User: The target is a GntR family transcriptional regulator from Micromonospora.

Target sequence: MPTAEAPYRRIANDIAAKIKSGELKPGDKLPSTRELAETYEVHMNTASRALSLLHDRDLITGQPGRGTYVADPTHPTP

Starting antibody Fv: VH: EVQLVESGGGVVQPGGSLRLSCVASGFSISKYAMNWVRQAPGKGLEWVAFVRGDGGEKYYAESVRGRFTISRDDSKNTVFLQMDSLRPEDTAIYYCAKMLIRSGSALKIDLLRHWGQGTLVTVSS VL: QSALTQPASVSGSPGQSITISCTGTSSDVGRYNSVSWYRQHPGEAPKAIIFDVFMRKSGISNRFSGSKFGNTASLTISGLQAEDEADYYCAAYADSNTFLFGGGTKVTVL

The two are predicted to dock like this:
Amino acid sequence: MPTAEAPYRRIANDIAAKIKSGELKPGDKLPSTRELAETYEVHMNTASRALSLLHDRDLITGQPGRGTYVADPTHPTP
Amino acid sequence: EVQLVESGGGVVQPGGSLRLSCVASGFSISKYAMNWVRQAPGKGLEWVAFVRGDGGEKYYAESVRGRFTISRDDSKNTVFLQMDSLRPEDTAIYYCAKMLIRSGSALKIDLLRHWGQGTLVTVSS
Amino acid sequence: QSALTQPASVSGSPGQSITISCTGTSSDVGRYNSVSWYRQHPGEAPKAIIFDVFMRKSGISNRFSGSKFGNTASLTISGLQAEDEADYYCAAYADSNTFLFGGGTKVTVL
């Protein structure tokens, strides 16, 4: 049966809207998975799926050991 | 369980002073913005002030700027509102509220997530 | 004082849908996706129900939905129930690093 939009999709859409509006700018650092789960009051698996969806949409990028950042669609300078 | 308990309200003459306290339990206030919001009898909500975590910046509503001072003592998990030069229009229930703003990331969610039950301040002659 | 503008009251019958508007400016409601909504039952402290325009707080029924167009945010309550009778406040951050509340809307269930 169809259900309400999944929590991870709602979280991803919330963050995407902040990127689209410019509240989150290219290069801005996002919370860790655990911090995101605490912020939205969801299980870590839900927060992880939200981050994966944002990554699949090319809205965020990861840097090993340095965290998750808003993607720069124009390619970062220096 | 997250709890916020306000105290220090009472009756005071115009021009007087009061100091409100808000003791938090179930979380450390050190990483969160803490707020005071007031509600005059029969009226709506009015934001008063907030202080950022990490001993950070303080912001005030124009109606209280220069008269009220927000502060925090993270070692006692307590937020204060020093109210000076009180006026009859400051009469209200004063709520302490935790805002969901975390240090260390650019994601900000401007939500007053948890509220205390409030303390009544009455300013009258 | 410049509160966000809400209707003073809205009423509906059980099972109906109602909408509460919250109008601000391009310096607050229209600037960011940060509008939040609070419900206050008589004699109680306010409780958060919606944040970031459309995000429901944990435990809030999907009968509550939020949206925004331009400088006006809206809270819609579908399937109206007796427990929905309360005061509702919108809030938004303003460019002046201040937080604004709407004047509040009394919802009456007929």

Expert: The structures and outcomes discussed here come from a computational model, so they are plausible predictions that no measurement has confirmed.

User: Numbering sequentially along each chain, what does VH M99N do in CDR-H3?

Expert: It is predicted to weaken binding. Neither Met99 nor Asn99 keeps in contact with the target. Elsewhere, VL Ser34 gains hydrogen bonds to target Lys18 and Glu23, while VL Asn33 loses its bond to the backbone of target Ala17. Any effect seems indirect, and the starting design stays.

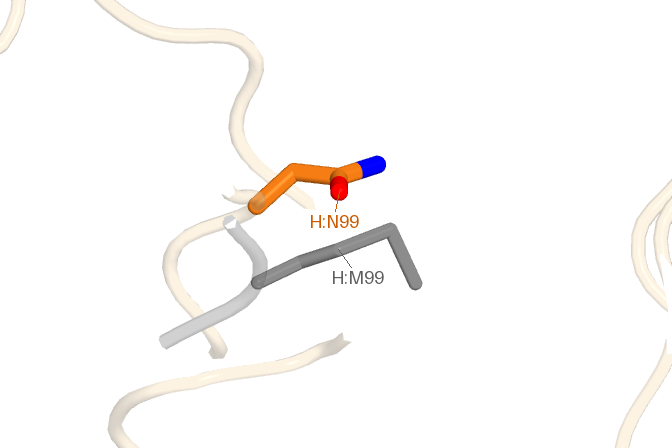
VH M99N, with the old side chain gray and the new one orange; target residues, blue in these close-ups, are too distant to appear here. Here and below, any dashes link polar atoms that lie close in one sampled model; only those that persist from model to model count as bonds in the text.

User: What about VH L100T and R113N together with VL N33D and S58H?

Expert: The calculation disfavors this mutant. At VH 100, threonine only grazes target Thr39, where leucine rested. VH Asn113 gives up arginine's salt bridge to target Glu41 and its hydrogen bonds to the backbone of target Glu38 and Thr39. VL Asp33 loses the bonds to target Ala17 and Glu23, while VL His58 still lies against target Glu41. These losses probably add up, but none can be singled out.

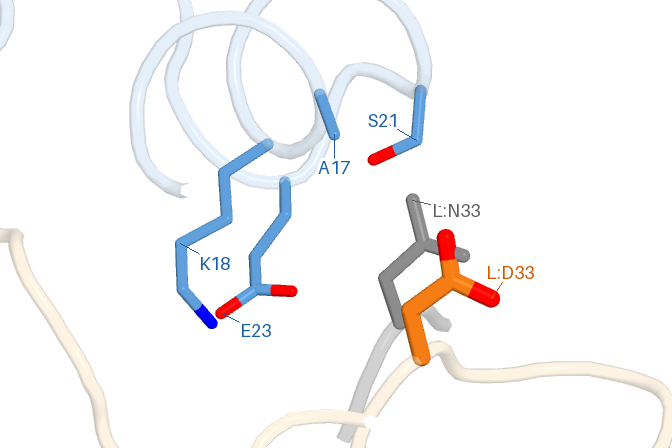
VL N33D beside target Ala17, Lys18, Ser21 and Glu23.

User: And VH M99N paired with VH K108R?

Expert: The pair is predicted to boost binding. VH Asn99 remains away from the target, and VH Arg108 keeps the backbone hydrogen bond that lysine made to target Lys18, so the contacts don't explain the gain. Since M99N alone is disfavored, K108R appears to make the difference, at least alongside Asn99. Both mutations carry forward into the best design so far.

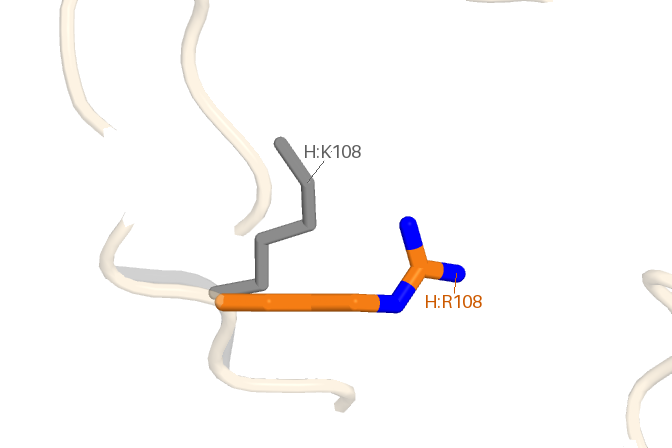
VH K108R, with no target residue near enough to be drawn.

User: How does VH L107Y fare in the same loop?

Expert: It is predicted to diminish binding sharply. VH Leu107 nestles against target Lys18 and Pro31, but with tyrosine the model cannot place the antibody reliably. A rigid ring with a polar tip may fit poorly in this largely hydrophobic pocket.

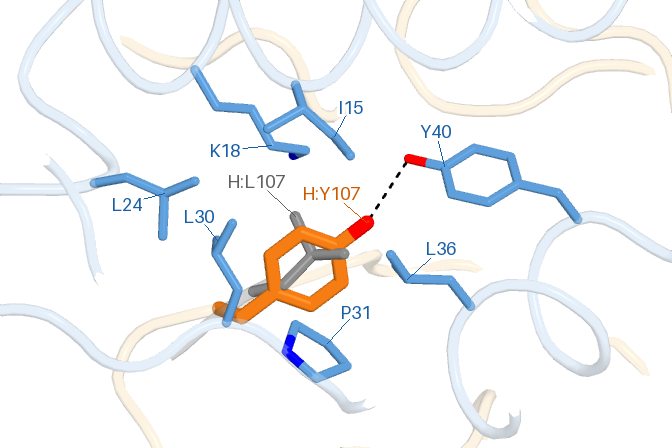
VH L107Y among target Ile15, Lys18, Leu24, Leu30, Pro31, Leu36 and Tyr40.

User: What happens with VL M55I in CDR-L2?

Expert: The predicted effect is negative. VL Met55 lies against target Arg10, Ile11, Asp14 and Tyr40, and isoleucine no longer reaches Ile11. VL Asn33 also loses its bonds to target Ala17 and Lys18, although VL Phe54 gains contact with target Arg10 and VL Lys57 forms a salt bridge with target Glu41. Methionine's longer, flexible chain probably fills this site better than a branched one.

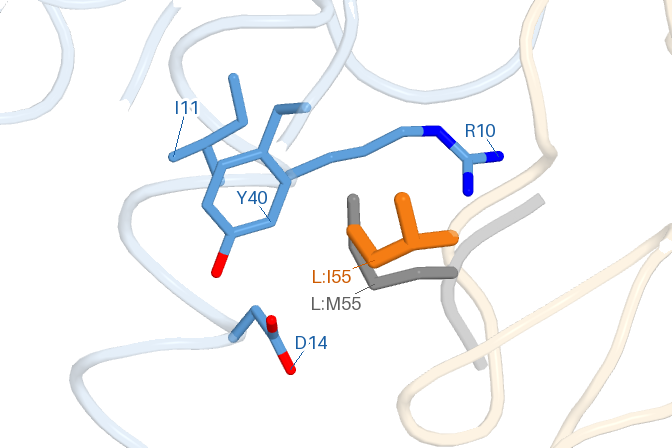
VL M55I next to target Arg10, Ile11, Asp14 and Tyr40.

User: What does VH R102N do in CDR-H3?

Expert: Predicted binding is essentially unchanged. VH Arg102 forms a salt bridge with target Glu38, whereas asparagine merely brushes target Glu35. Exposed salt bridges often contribute little because water competes for both charges, which may apply here. Arginine stays.

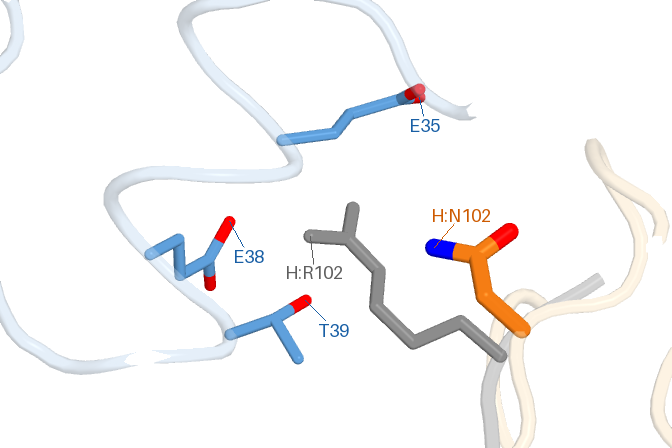
VH R102N near target Glu35, Glu38 and Thr39.

User: And VL R56G in CDR-L2?

Expert: This mutant is strongly disfavored by the calculation. VL Arg56 sits near the similarly charged target Arg10, yet removing that apparent repulsion leaves no dependable model of the complex. The contacts don't account for this. Glycine may loosen a loop that needs to hold VL Phe54 and Met55 in place.

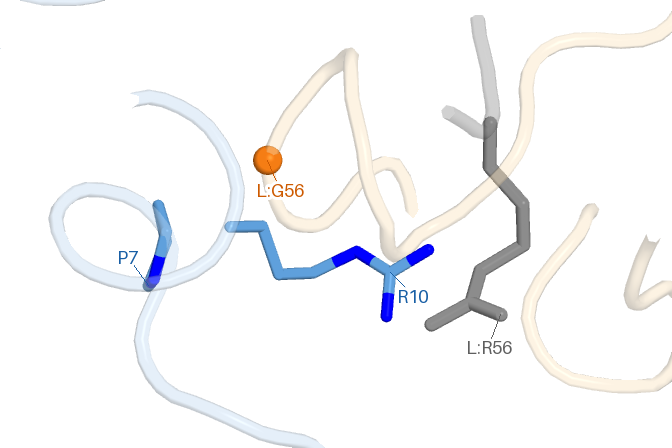
VL R56G laid onto the earlier design's pose, near target Pro7 and Arg10.

User: What about combining VL N33I and F54V?

Expert: Together they are predicted to weaken binding. VL Asn33 hydrogen-bonds with target Ala17, Lys18 and Glu23, while isoleucine makes no lasting contact. VL Val54 keeps the backbone bond to target Arg10 but loses phenylalanine's contact with target Asn13 and Asp14. VL Met55 also slips off target Ile11. Either mutation could be responsible, since both reduce contact with this helix.

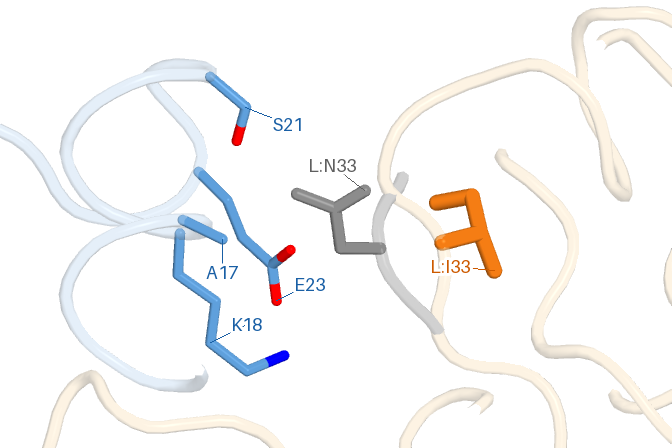
VL N33I beside target Ala17, Lys18, Ser21 and Glu23.

User: How do VH R102A and L107M fare together?

Expert: Their predicted effect is negative. VH Ala102 loses the salt bridge to target Glu38. VH Met107 keeps leucine's contacts and also reaches target Ile15, Leu24, Leu36 and Tyr40. Elsewhere, some contacts form, but hydrogen bonds from VH Arg113 to target Thr39 and from VL Asn33 to target Lys18 disappear. Because R102N is tolerated, methionine is a plausible culprit, though neither mutation is isolated. Touching more of the pocket does not guarantee a better design.

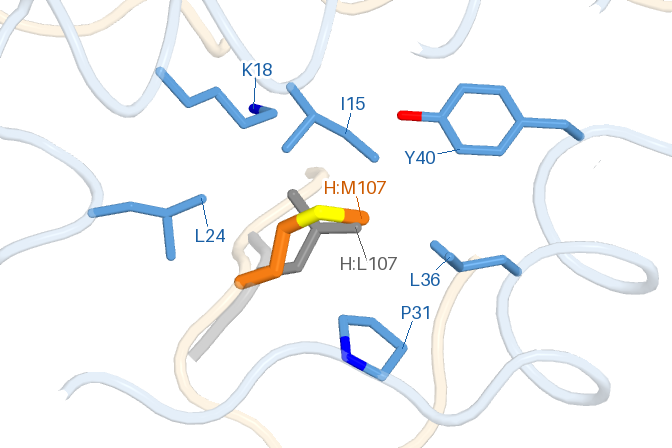
VH L107M among target Ile15, Lys18, Leu24, Pro31, Leu36 and Tyr40.

User: What about VH G104D with VL Y32H, F51L and S58F?

Expert: The calculation heavily disfavors this combination. Beforehand, VH Gly104 skims target Lys29, while VL Tyr32, framework Phe51 and Ser58 meet target Glu23, Tyr40 and Glu41, respectively. The mutant has no trustworthy bound arrangement. Losing an aromatic partner for target Tyr40 or crowding target Glu41 could matter, but the cause is unresolved.

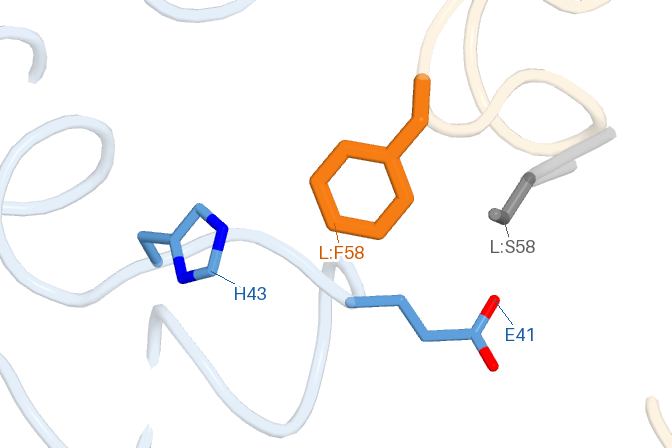
VL S58F laid onto the earlier design's pose, near target Glu41 and His43.

User: What does VL F54W do?

Expert: The predicted effect is neutral. Phenylalanine lies against target Asn13 and Asp14, with its backbone bonded to target Arg10. Tryptophan instead hydrogen-bonds to target Asp14 and rests against target Ala17, while VL Asn33 loses its bond to target Lys18. The exchange seems to balance out, and phenylalanine stays.

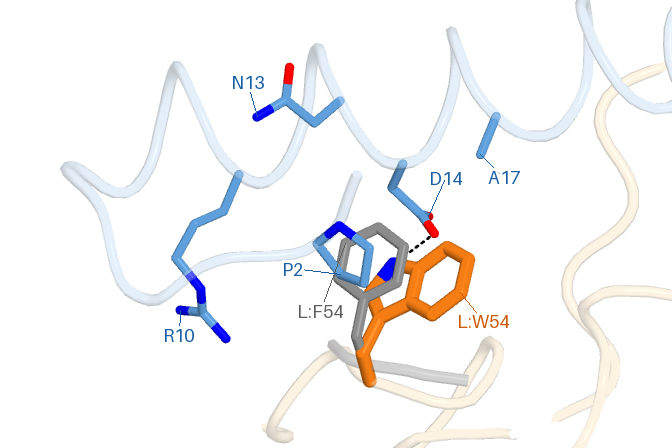
VL F54W near target Pro2, Arg10, Asn13, Asp14 and Ala17.

User: And VL K57P, further along CDR-L2?

Expert: It is predicted to strengthen binding. Both lysine and proline only graze target Glu41, but neighboring VL Ser58 now hydrogen-bonds to it. VH Arg102 gains contact with target Glu35, while VH Arg113 loses some contact with target Thr39 and Glu41. Proline restricts the backbone and may hold Ser58 in a useful position. K57P joins the best design so far.

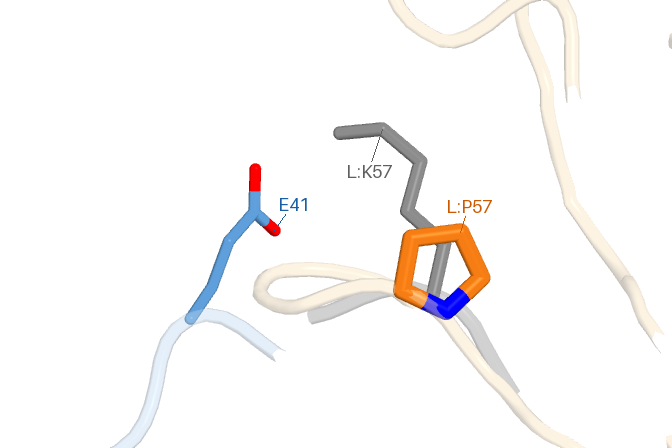
VL K57P beside target Glu41.

User: What happens with VH E57D, I101G and D110R plus VL A94T?

Expert: This mutant is favored by the calculation. None of the original residues steadily contacts the target, and of the replacements only VH Gly101 brushes it, at Thr39. CDR-H3 seems to resettle: VH Leu100 reaches target Glu41, and VH Leu107 meets target Tyr40 and takes over the backbone bond to target Lys18 from VH Arg108. Leu107's side-chain contact with target Lys18 is lost, as is that of VH Ala106 with target Asp28.

A change in loop shape or charge may help, but no single mutation can be credited. All four carry forward.

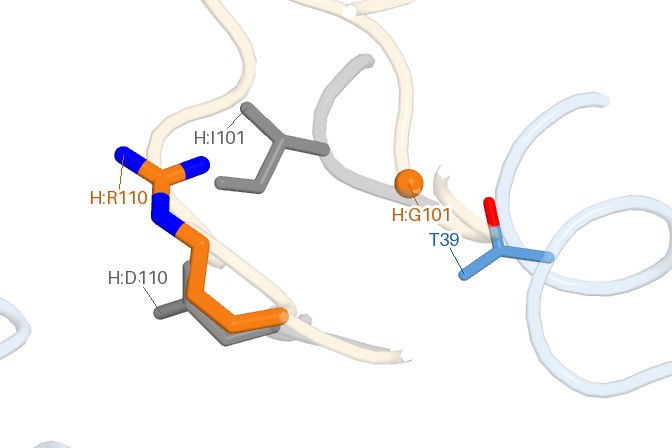
VH I101G and D110R, shown with target Thr39.

User: How about VH L107F and R113K with VL F51L and F54R?

Expert: A large negative effect is predicted. The original residues cover much of the site: VH Leu107 meets target Lys18, Pro31 and Tyr40, VH Arg113 pairs with target Glu41, VL Phe51 touches target Tyr40, and VL Phe54 meets target Arg10 and Asp14. After the mutations, the model finds no convincing complex. A ring at VH 107 is suspect given L107Y, but the other changes may contribute.

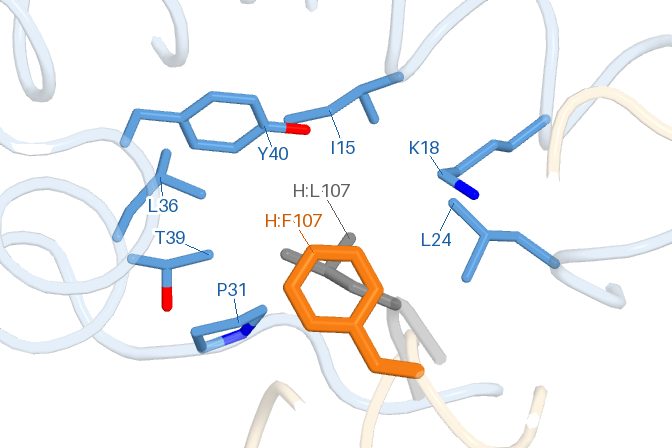
VH L107F among target Ile15, Lys18, Leu24, Pro31, Leu36, Thr39 and Tyr40.

User: What does VL Y32H do alone in CDR-L1?

Expert: It leaves predicted binding about the same. The smaller histidine barely reaches target Glu23, where tyrosine rested, but VL Asn33 adds a hydrogen bond to that residue, perhaps compensating. This suggests Y32H is not the main problem in the earlier combination containing it. Tyrosine stays.

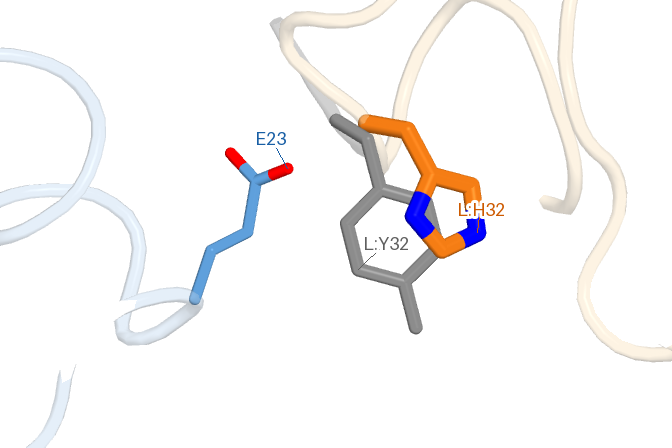
VL Y32H beside target Glu23.

User: And VH I109V in CDR-H3?

Expert: The calculation shows no real preference. Isoleucine contacts target Tyr40, while the shorter valine contacts target Thr39. VH Ala106 and Leu107 regain contact with target Asp28 and Lys18, respectively, and the backbone bond to target Lys18 returns to VH Arg108. The loop apparently accommodates either branched side chain, and isoleucine stays.

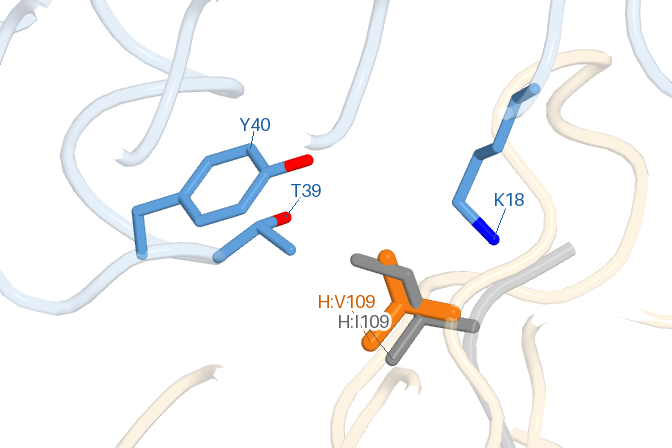
VH I109V near target Lys18, Thr39 and Tyr40.

User: What about VH A106S?

Expert: Little change in binding is predicted. Alanine skims target Glu23, Leu24, Asp28 and Lys29. Serine hydrogen-bonds to the backbone of target Lys29, while VH Arg102 loses a salt bridge to target Glu35. The new bond may only repay the cost of taking a hydroxyl out of water. Alanine stays.

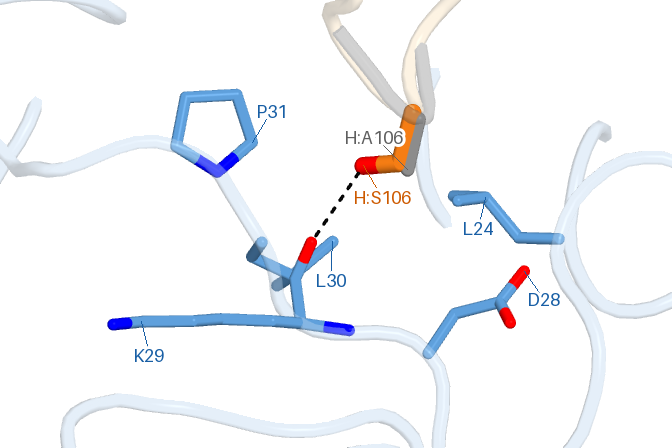
VH A106S beside target Leu24, Asp28, Lys29, Leu30 and Pro31.

User: How do VH R102W and L107Y fare together?

Expert: They are predicted to diminish binding greatly. VH Trp102 still touches target Glu35 but loses the salt bridges to target Glu35 and Glu38. VH Tyr107 contacts target Leu24, Pro31 and Leu36 and hydrogen-bonds to target Tyr40, but leucine's backbone bond to target Lys18 is gone. VH Leu100 and Arg113 also lose packing against target Glu41, and VL Asn33 loses its backbone bond to target Glu23. Tyrosine may enter the pocket at its neighbors' expense, consistent with its earlier result, though tryptophan could share the blame.

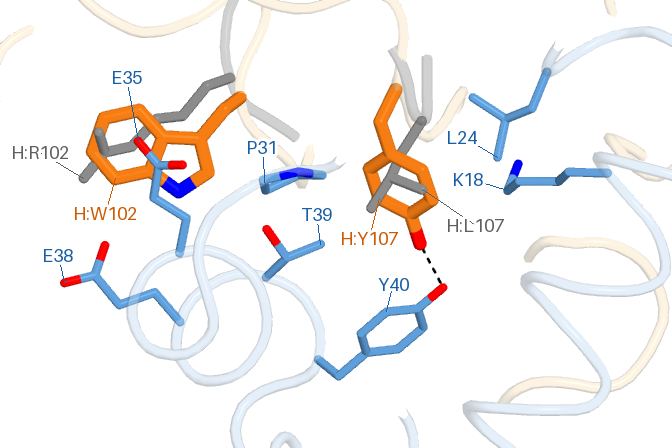
VH L107Y and R102W with target Lys18, Leu24, Pro31, Glu35, Glu38, Thr39 and Tyr40.

User: Which design is best overall?

Expert: It carries VH E57D, M99N, I101G, K108R and D110R with VL K57P and A94T. The calculation strongly favors it over the starting design and models its interface with confidence.

Final design: VH: EVQLVESGGGVVQPGGSLRLSCVASGFSISKYAMNWVRQAPGKGLEWVAFVRGDGGDKYYAESVRGRFTISRDDSKNTVFLQMDSLRPEDTAIYYCAKNLGRSGSALRIRLLRHWGQGTLVTVSS VL: QSALTQPASVSGSPGQSITISCTGTSSDVGRYNSVSWYRQHPGEAPKAIIFDVFMRPSGISNRFSGSKFGNTASLTISGLQAEDEADYYCAAYTDSNTFLFGGGTKVTVL

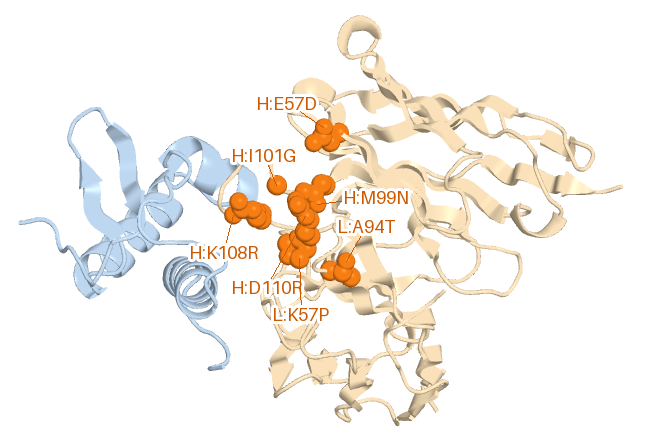
The final complex, with the target pale blue, the binder pale orange and side chains that differ from the start as orange spheres.

User: What does this target want from a binder?

Expert: The predictions favor aliphatic side chains around target Pro31 and Tyr40: leucine at VH 107, and isoleucine or valine at VH 109. Along the target helix bearing Arg10 and Asp14, they favor flexible methionine at VL 55 and accept phenylalanine or tryptophan at VL 54.

The preferred design also keeps VL Phe51 against target Tyr40, VL Asp52 paired with target Lys18, VL Asn33 bonded to target Ala17 and Glu23, and VH Leu100, VH Arg113 and VL Ser58 around target Glu41, although these are not tested individually. VH 102, VH 106 and VL 32 each tolerate a polar replacement.

The predicted gains come from mutations with little direct side-chain contact, including proline at VL 57, so the residues supporting the loops deserve attention. The predictions argue against aromatic rings at VH 107, isoleucine at VL 55, glycine at VL 56, and combinations that strip away the polar contacts of VL Asn33 and VH Arg113.